Side-chain changes in a minibinder against FlgB

Target, the flagellar basal body rod protein FlgB from a Syntrophaceae bacterium: MEFLFGKTIKILTSMMDFRSQKHQLISSNIANIDTPEYTSKDLQFKGLIGEAMQKQLTKTDKKHISGQFVNAGIIEGDFVDSEERVNVEKEMANLAENHLLYNLSVELLSRKLRSIKTVLNEVK

Starting binder, 78 residues: HHSPEEVKAAKELLEGLMELIKKLRKNHPKDPNDRQIAKDLFDILTDIHDKFPDHPEIRKMVNEELELARELRKKLDQ

The predicted pose of the binder on its target:
């Protein structure tokens, strides 16, 4: 029937996981504000799996280390070391933005779950 | 009565819901909407359980997910 429901749930869950990992990274940056040799880390969204491979061929992307974030084969991002010291105002702004994007993903997921409930109620 | 396509769609939905349950169990700050999502998950799982009474594999998947969803709701109520 609506087998796209499962895929949509996986995509939104993967985005929530991406935002959760980015939150942890930003929180770690803030926790290390007084660590002399610590440089701020970031997790940057690159897109769905196919798009990320194409973007790997360009050197105009931001600084990145050789690690990559891949979530269940759906969401791809780059783990990036900025090589700069932690800037608290910048990190707090990033934290707020990431929280808003997490909340958006949660809201879209909630709407999709309600759609699924409605469809299930129409099938007897 | 469920077509093979309906059974496949139910299993794929259950796989997606399992991923969501696992993600929510690991969440660490609690989002105010997590409680409502857990309720909607529980309602969906219960509906699938009722609609597939003669399908042992689906029922096994649903029962496993209901157990995890109950644990999730208890965590969110604390």
């Amino acid at each position: 029937m609506e087998f796209l429901f499962g895929k949509t749930i996986k995509i939104l869950t993967s985005m929530m996981d991406f935002r959760s990992q980015k939150h942890q990274l930003i929180s770690s940056n803030i926790a290390n504000i007084d660590t002399p040799e610590y440089t701020s880390k970031d997790l940057q969204f690159k897109g769905l799996i196919g798009e990320a491979m194409q973007k790997q061929l360009t050197k105009t992307d931001k600084k990145h280390i050789s690690g990559q974030f891949v979530n269940a084969g759906i969401i791809e991002g780059d783990f990036v070391d900025s090589e700069e010291r932690v800037n608290v105002e910048k990190e707090m702004a990033n934290l707020a933005e990431n929280h808003l994007l997490y909340n958006l993903s949660v809201e879209l997921l909630s709407r999709k779950l309600r759609s699924i409930k409605t469809v299930l109620n129409e099938v007897k | 009565h469920h077509s093979p396509e309906e059974v496949k769609a139910a299993k794929e939905l259950l796989e997606g819901l399992m991923e969501l349950i696992k993600k929510l169990r690991k969440n660490h700050p609690k989002d105010p909407n997590d409680r409502q999502i857990a309720k909607d998950l529980f309602d969906i799982l219960t509906d699938i359980h009722d609609k597939f009474p003669d399908h042992p594999e689906i029922r096994k998947m649903v029962n496993e997910e209901l157990e995890l969803a109950r644990e999730l709701r208890k965590k969110l109520d604390q």

The site on FlgB is mostly helical. Its hydrophobic surface includes Phe3, Phe5, Ile9, Leu109, Leu113, Ile116 and Leu120, bordered by polar residues such as Lys10, Asp17, Ser20 and Lys117. The binder meets it with helices 1 and 2.

All structures and shifts in binding described here come from computation, not from experiment. Each variant changes the binder and is compared with the baseline, the best design up to that point.

Variant 1: What does Ile44→Asp do in helix 2, where the isoleucine rests against target Leu113, Ile116, Lys117 and Leu120?

Prediction: The effect is strongly negative. Asp44 forms a salt bridge with target Lys117 but loses the hydrophobic contacts, and the binder shifts position. An ion pair probably cannot repay the cost of putting a charge into this nonpolar patch.

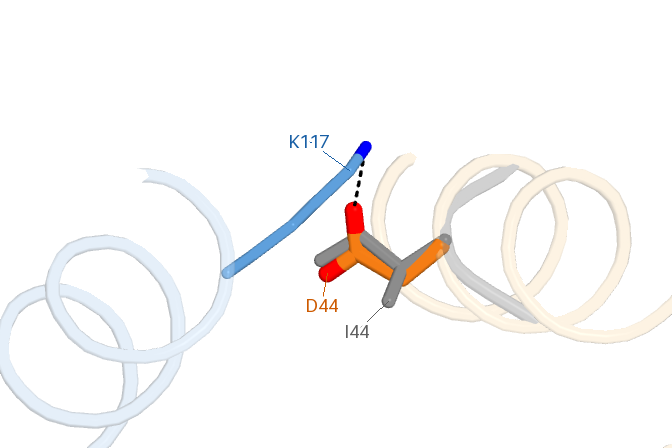
Ile44→Asp beside target Lys117, with the old binder laid onto the new pose, the old side chain gray, the new one orange and target residues blue. Only one of the repeated predictions is pictured each time, with dashes for its possible hydrogen bonds; only those that persist from model to model count as bonds in the text.

Variant 2: In helix 1, binder Lys23 lies against target Thr13, Met16 and Asp17 and hydrogen-bonds to Ser20. How does Lys23→His fare?

Prediction: It has a positive effect and enters the baseline. His23 keeps the same packing partners and hydrogen-bonds to target Asp17 and Tyr102 in place of Ser20. Its rigid ring, able to donate and accept hydrogen bonds, may suit this polar spot better than a flexible lysine.

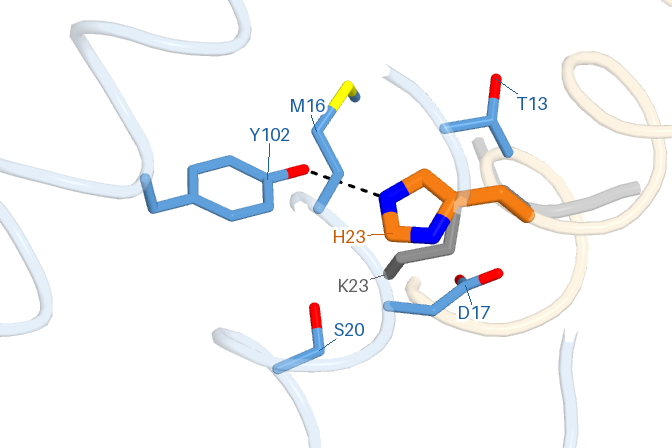
Lys23→His among target Thr13, Met16, Asp17, Ser20 and Tyr102.

Variant 3: Binder Asp43, in helix 2, makes a salt bridge with target Lys117. What follows from Asp43→Asn?

Prediction: The effect is neutral, and Asp43 stays. The uncharged amide only grazes target Lys117, but binder Lys39 also ceases to sit near that lysine. Reduced repulsion may offset the lost attraction.

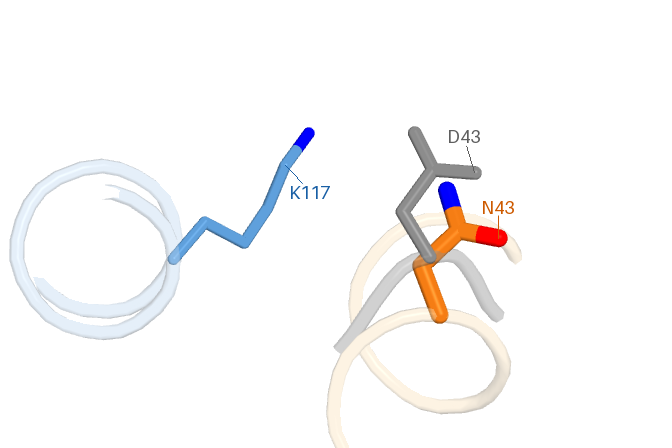
Asp43→Asn beside target Lys117.

Variant 4: What happens with Lys51→Val in helix 2, where the lysine touches target Val123 and hydrogen-bonds to the backbone of Leu120 and Val123?

Prediction: A large negative effect results. Val51 contacts target Val123 and Lys124, but the backbone hydrogen bonds vanish. A long side chain with a polar tip seems to help hold the end of the target chain.

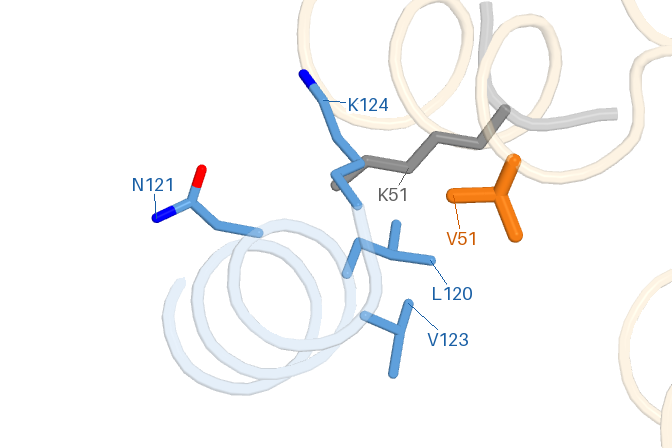
Lys51→Val with target Leu120, Asn121, Val123 and Lys124.

Variant 5: Binder Gly16, in helix 1, lightly brushes target Gly6, Ile9 and Lys10. What does Gly16→Leu do?

Prediction: The effect is strongly negative. The binder cannot be placed reliably, so its new contacts are unknown. The helices may approach too closely here to leave room for leucine.

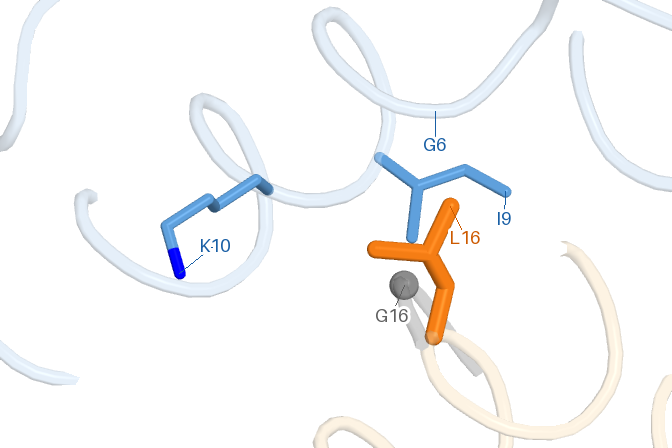
Gly16→Leu with target Gly6, Ile9 and Lys10.

Variant 6: How does Lys26→Leu fare, at a helix 1 position with no consistent target contact?

Prediction: Little changes, and the baseline stands. Leucine finds no lasting partner either, which suggests that this position lies outside the working interface.

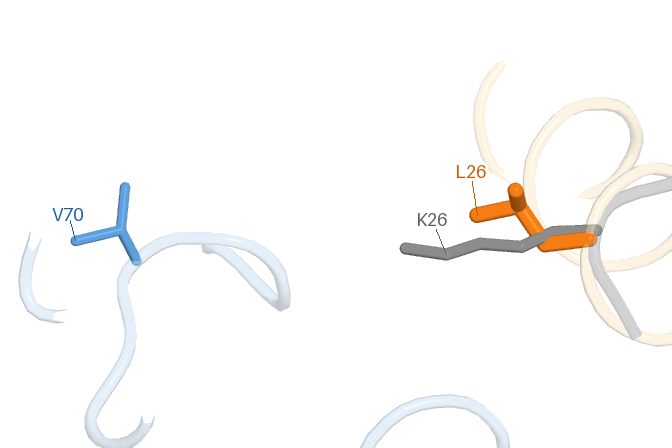
Lys26→Leu with target Val70.

Variant 7: Binder Glu12, in helix 1, just reaches target Gly6. What comes of reversing its charge with Glu12→Arg?

Prediction: This change has a negative effect. Arg12 leans on target Phe3, while binder Ala9 loses its contact with that ring. The arginine may displace a more useful contact, though the charge reversal could also matter.

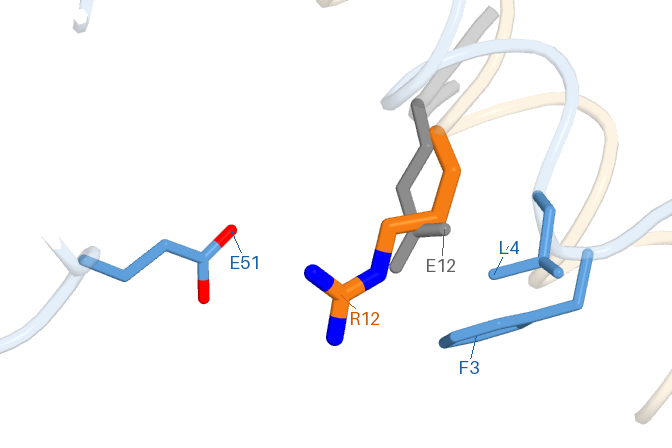
Glu12→Arg with target Phe3, Leu4 and Glu51.

Variant 8: What does Leu17→Phe do in helix 1, where the leucine makes only glancing contact with target Ile9 and Leu113?

Prediction: The effect is neutral, so Leu17 remains. The ring settles against target Ile9, Leu113 and Ile116, while binder His23 loses contact with target Thr13. The gain and loss may cancel.

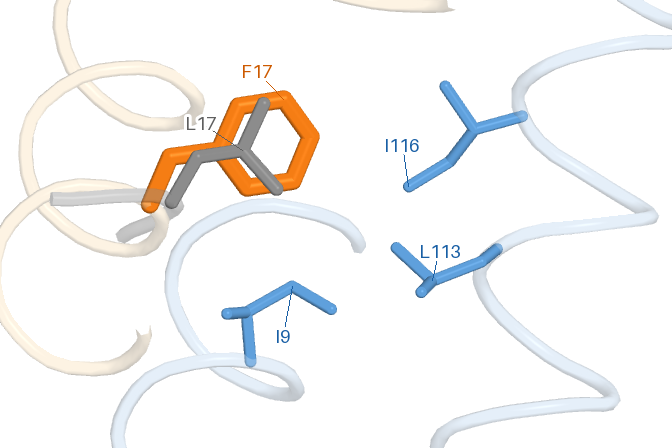
Leu17→Phe among target Ile9, Leu113 and Ile116.

Variant 9: Binder Gly16 still skims target Gly6, Ile9 and Lys10 from helix 1. How does Gly16→Tyr turn out?

Prediction: The effect is negative, and large. Tyr16 presses against those residues and target Phe5, but the salt bridge from binder Glu15 to target Lys10 breaks. Binder Ala9 and Asp47 also lose target Phe3 and Leu120, respectively. As with leucine, bulk here probably disturbs the wider fit, despite some new contacts elsewhere.

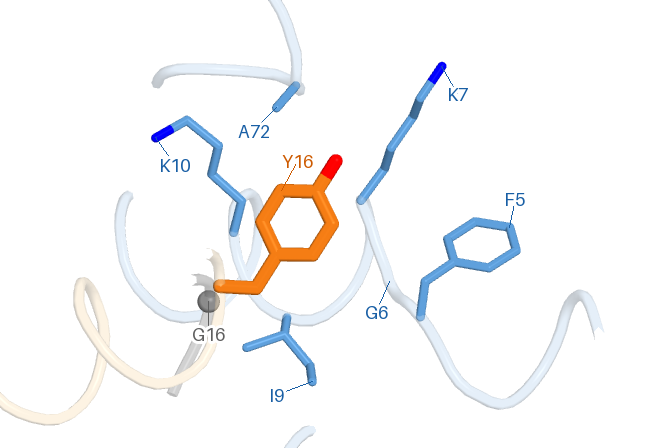
Gly16→Tyr with target Phe5, Gly6, Lys7, Ile9 and Lys10.

Variant 10: In helix 2, binder Asp47 sits against target Leu120. What is the effect of Asp47→Val?

Prediction: It is positive, and Val47 joins His23 in the baseline. Valine keeps the contact with target Leu120, although binder Ile44 and Ile48 draw back from it. A nonpolar side chain is likely a better neighbor for leucine than a carboxylate, which is costly to remove from water.

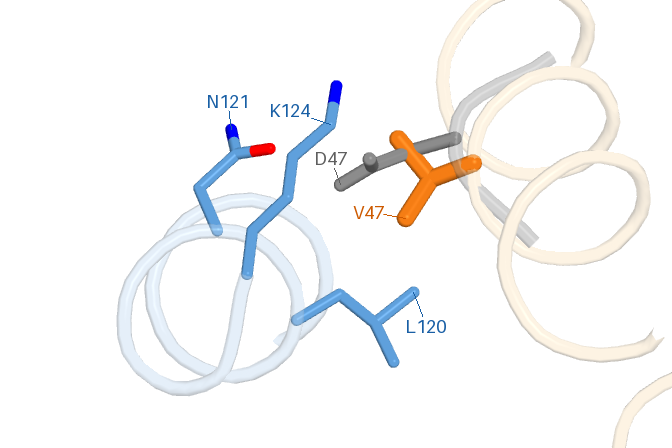
Asp47→Val with target Leu120, Asn121 and Lys124.

Variant 11: Binder Asp43, in helix 2, lies along target Lys117 and pairs with its charge. What does Asp43→Gln do?

Prediction: The effect comes out negative. Gln43 replaces the salt bridge with a hydrogen bond, and helix 1 loses contacts with target Phe5, Ser20 and Tyr102. The charge may matter in this baseline, although removing it earlier with asparagine made little difference.

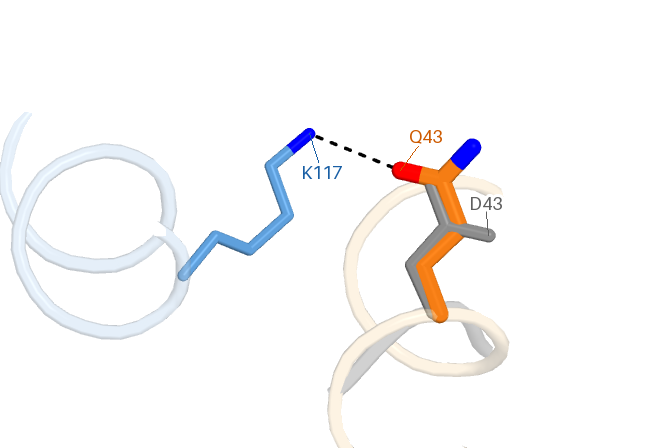
Asp43→Gln beside target Lys117.

Variant 12: What follows from Asp31→Asn, in a binder loop where the aspartate is only just in reach of target Asn103?

Prediction: A positive effect follows, and Asn31 is carried forward. It hydrogen-bonds to target Asn103 and takes over the contact with target Val106 from binder Asn33, while binder Pro29 meets target Tyr102. A neutral amide can donate a hydrogen bond and probably sits more comfortably beside valine.

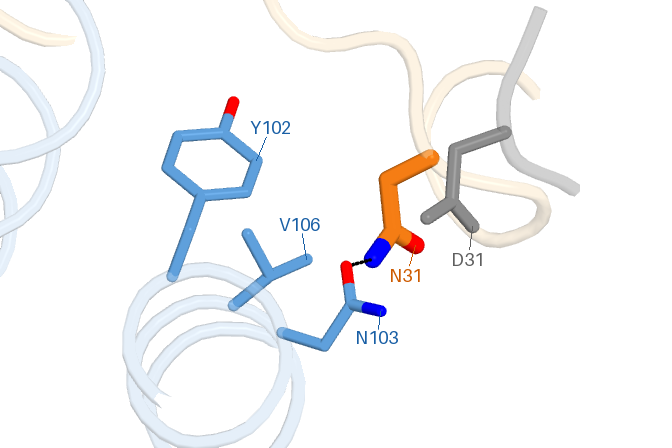
Asp31→Asn with target Tyr102, Asn103 and Val106.

Variant 13: With Val47 and Asn31 now in the binder, its Asp43 still forms a salt bridge with target Lys117. How does Asp43→Asn fare in this setting?

Prediction: This time the effect is negative. Asn43 touches target Lys117 without the salt bridge. Binder Pro29 and Asn31 lose target Tyr102 and Val106, respectively, as other contacts form. Since the same change was neutral before, the value of this charge appears to depend on the rest of the interface.

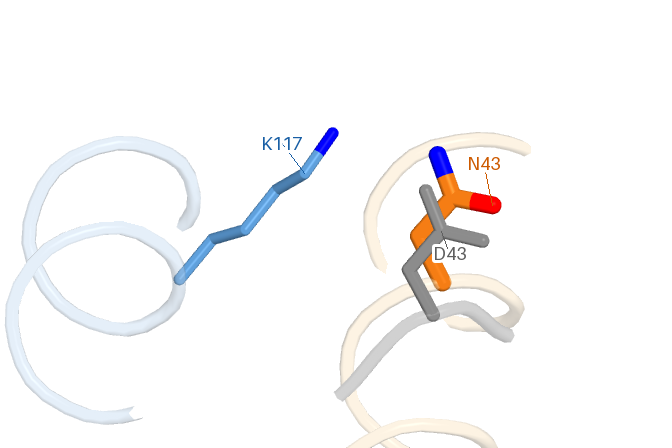
Asp43→Asn with target Lys117.

Variant 14: Binder Ile48, in helix 2, has only faint contact with target Leu120. What does Ile48→Val do?

Prediction: There is no appreciable effect, and Ile48 is kept. Valine's contact with target Leu120 is equally faint, so the extra carbon of isoleucine probably contributes little.

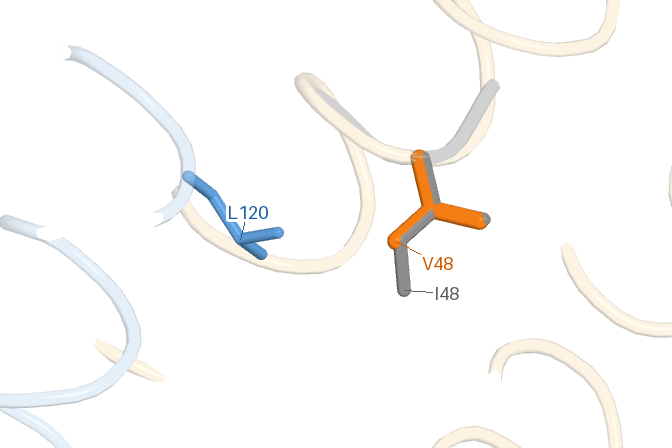
Ile48→Val beside target Leu120.

Variant 15: What happens with Ile37→Ala in helix 2, where the isoleucine rests on target Ser110 and Leu113?

Prediction: The effect is neutral, and the baseline holds. Ala37 only grazes target Val106, Leu109, Ser110 and Leu113. Binder Asn33 gains contacts with target Asn103 and Val106, but other loop contacts disappear, so it is unclear why the lost packing costs so little.

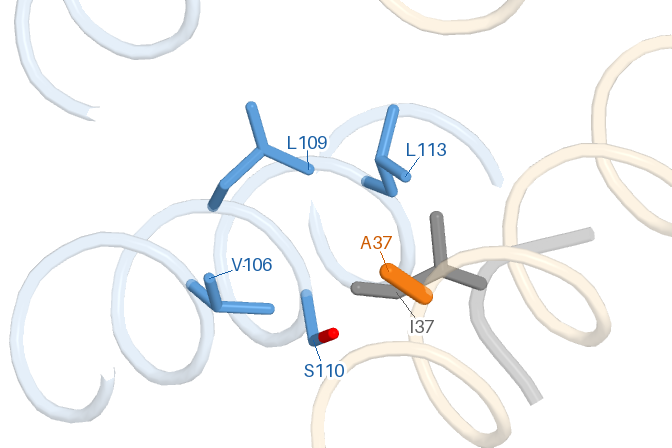
Ile37→Ala among target Val106, Leu109, Ser110 and Leu113.

Variant 16: Binder Gln36, in helix 2, has no regular partner on the target. How does Gln36→Met turn out?

Prediction: The result is essentially unchanged, and Gln36 stays. Methionine just brushes target Arg114, probably too lightly to matter.

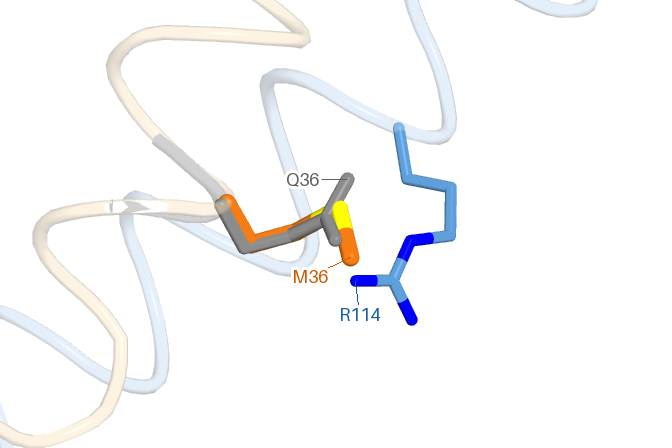
Gln36→Met beside target Arg114.

The best design overall carries Lys23→His/Asp31→Asn/Asp47→Val. Relative to the start, the predicted effect is strongly positive, and the interface is modelled with confidence.

Final binder: HHSPEEVKAAKELLEGLMELIKHLRKNHPKNPNDRQIAKDLFDILTVIHDKFPDHPEIRKMVNEELELARELRKKLDQ

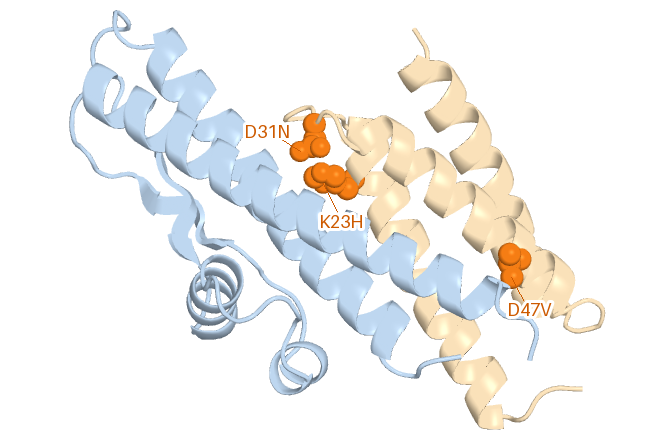
The final complex, with the target pale blue, the binder pale orange and the side chains from Lys23→His/Asp31→Asn/Asp47→Val as orange spheres.

Against FlgB, the predictions favor a nonpolar center. In the final model, binder Leu13, Leu20, Ile44 and Val47 cover target Phe5, Leu109, Leu113, Ile116 and Leu120. The two binder leucines are untested, but at both 44 and 47 a branched hydrophobic side chain is preferred to aspartate. Binder position 16 does best as glycine, with leucine and tyrosine both strongly disfavored.

Around that center, the predictions favor well-placed polar groups on the binder: His23 for target Asp17 and Tyr102, Asn31 for target Asn103 and Val106, Asp43 for target Lys117, and Lys51 near the target's C-terminus. They argue against arginine at binder position 12, valine at 51 and, once Val47 is present, a neutral amide at 43. The changes tried at binder positions 17, 26, 36, 37 and 48 are tolerated but bring no predicted gain.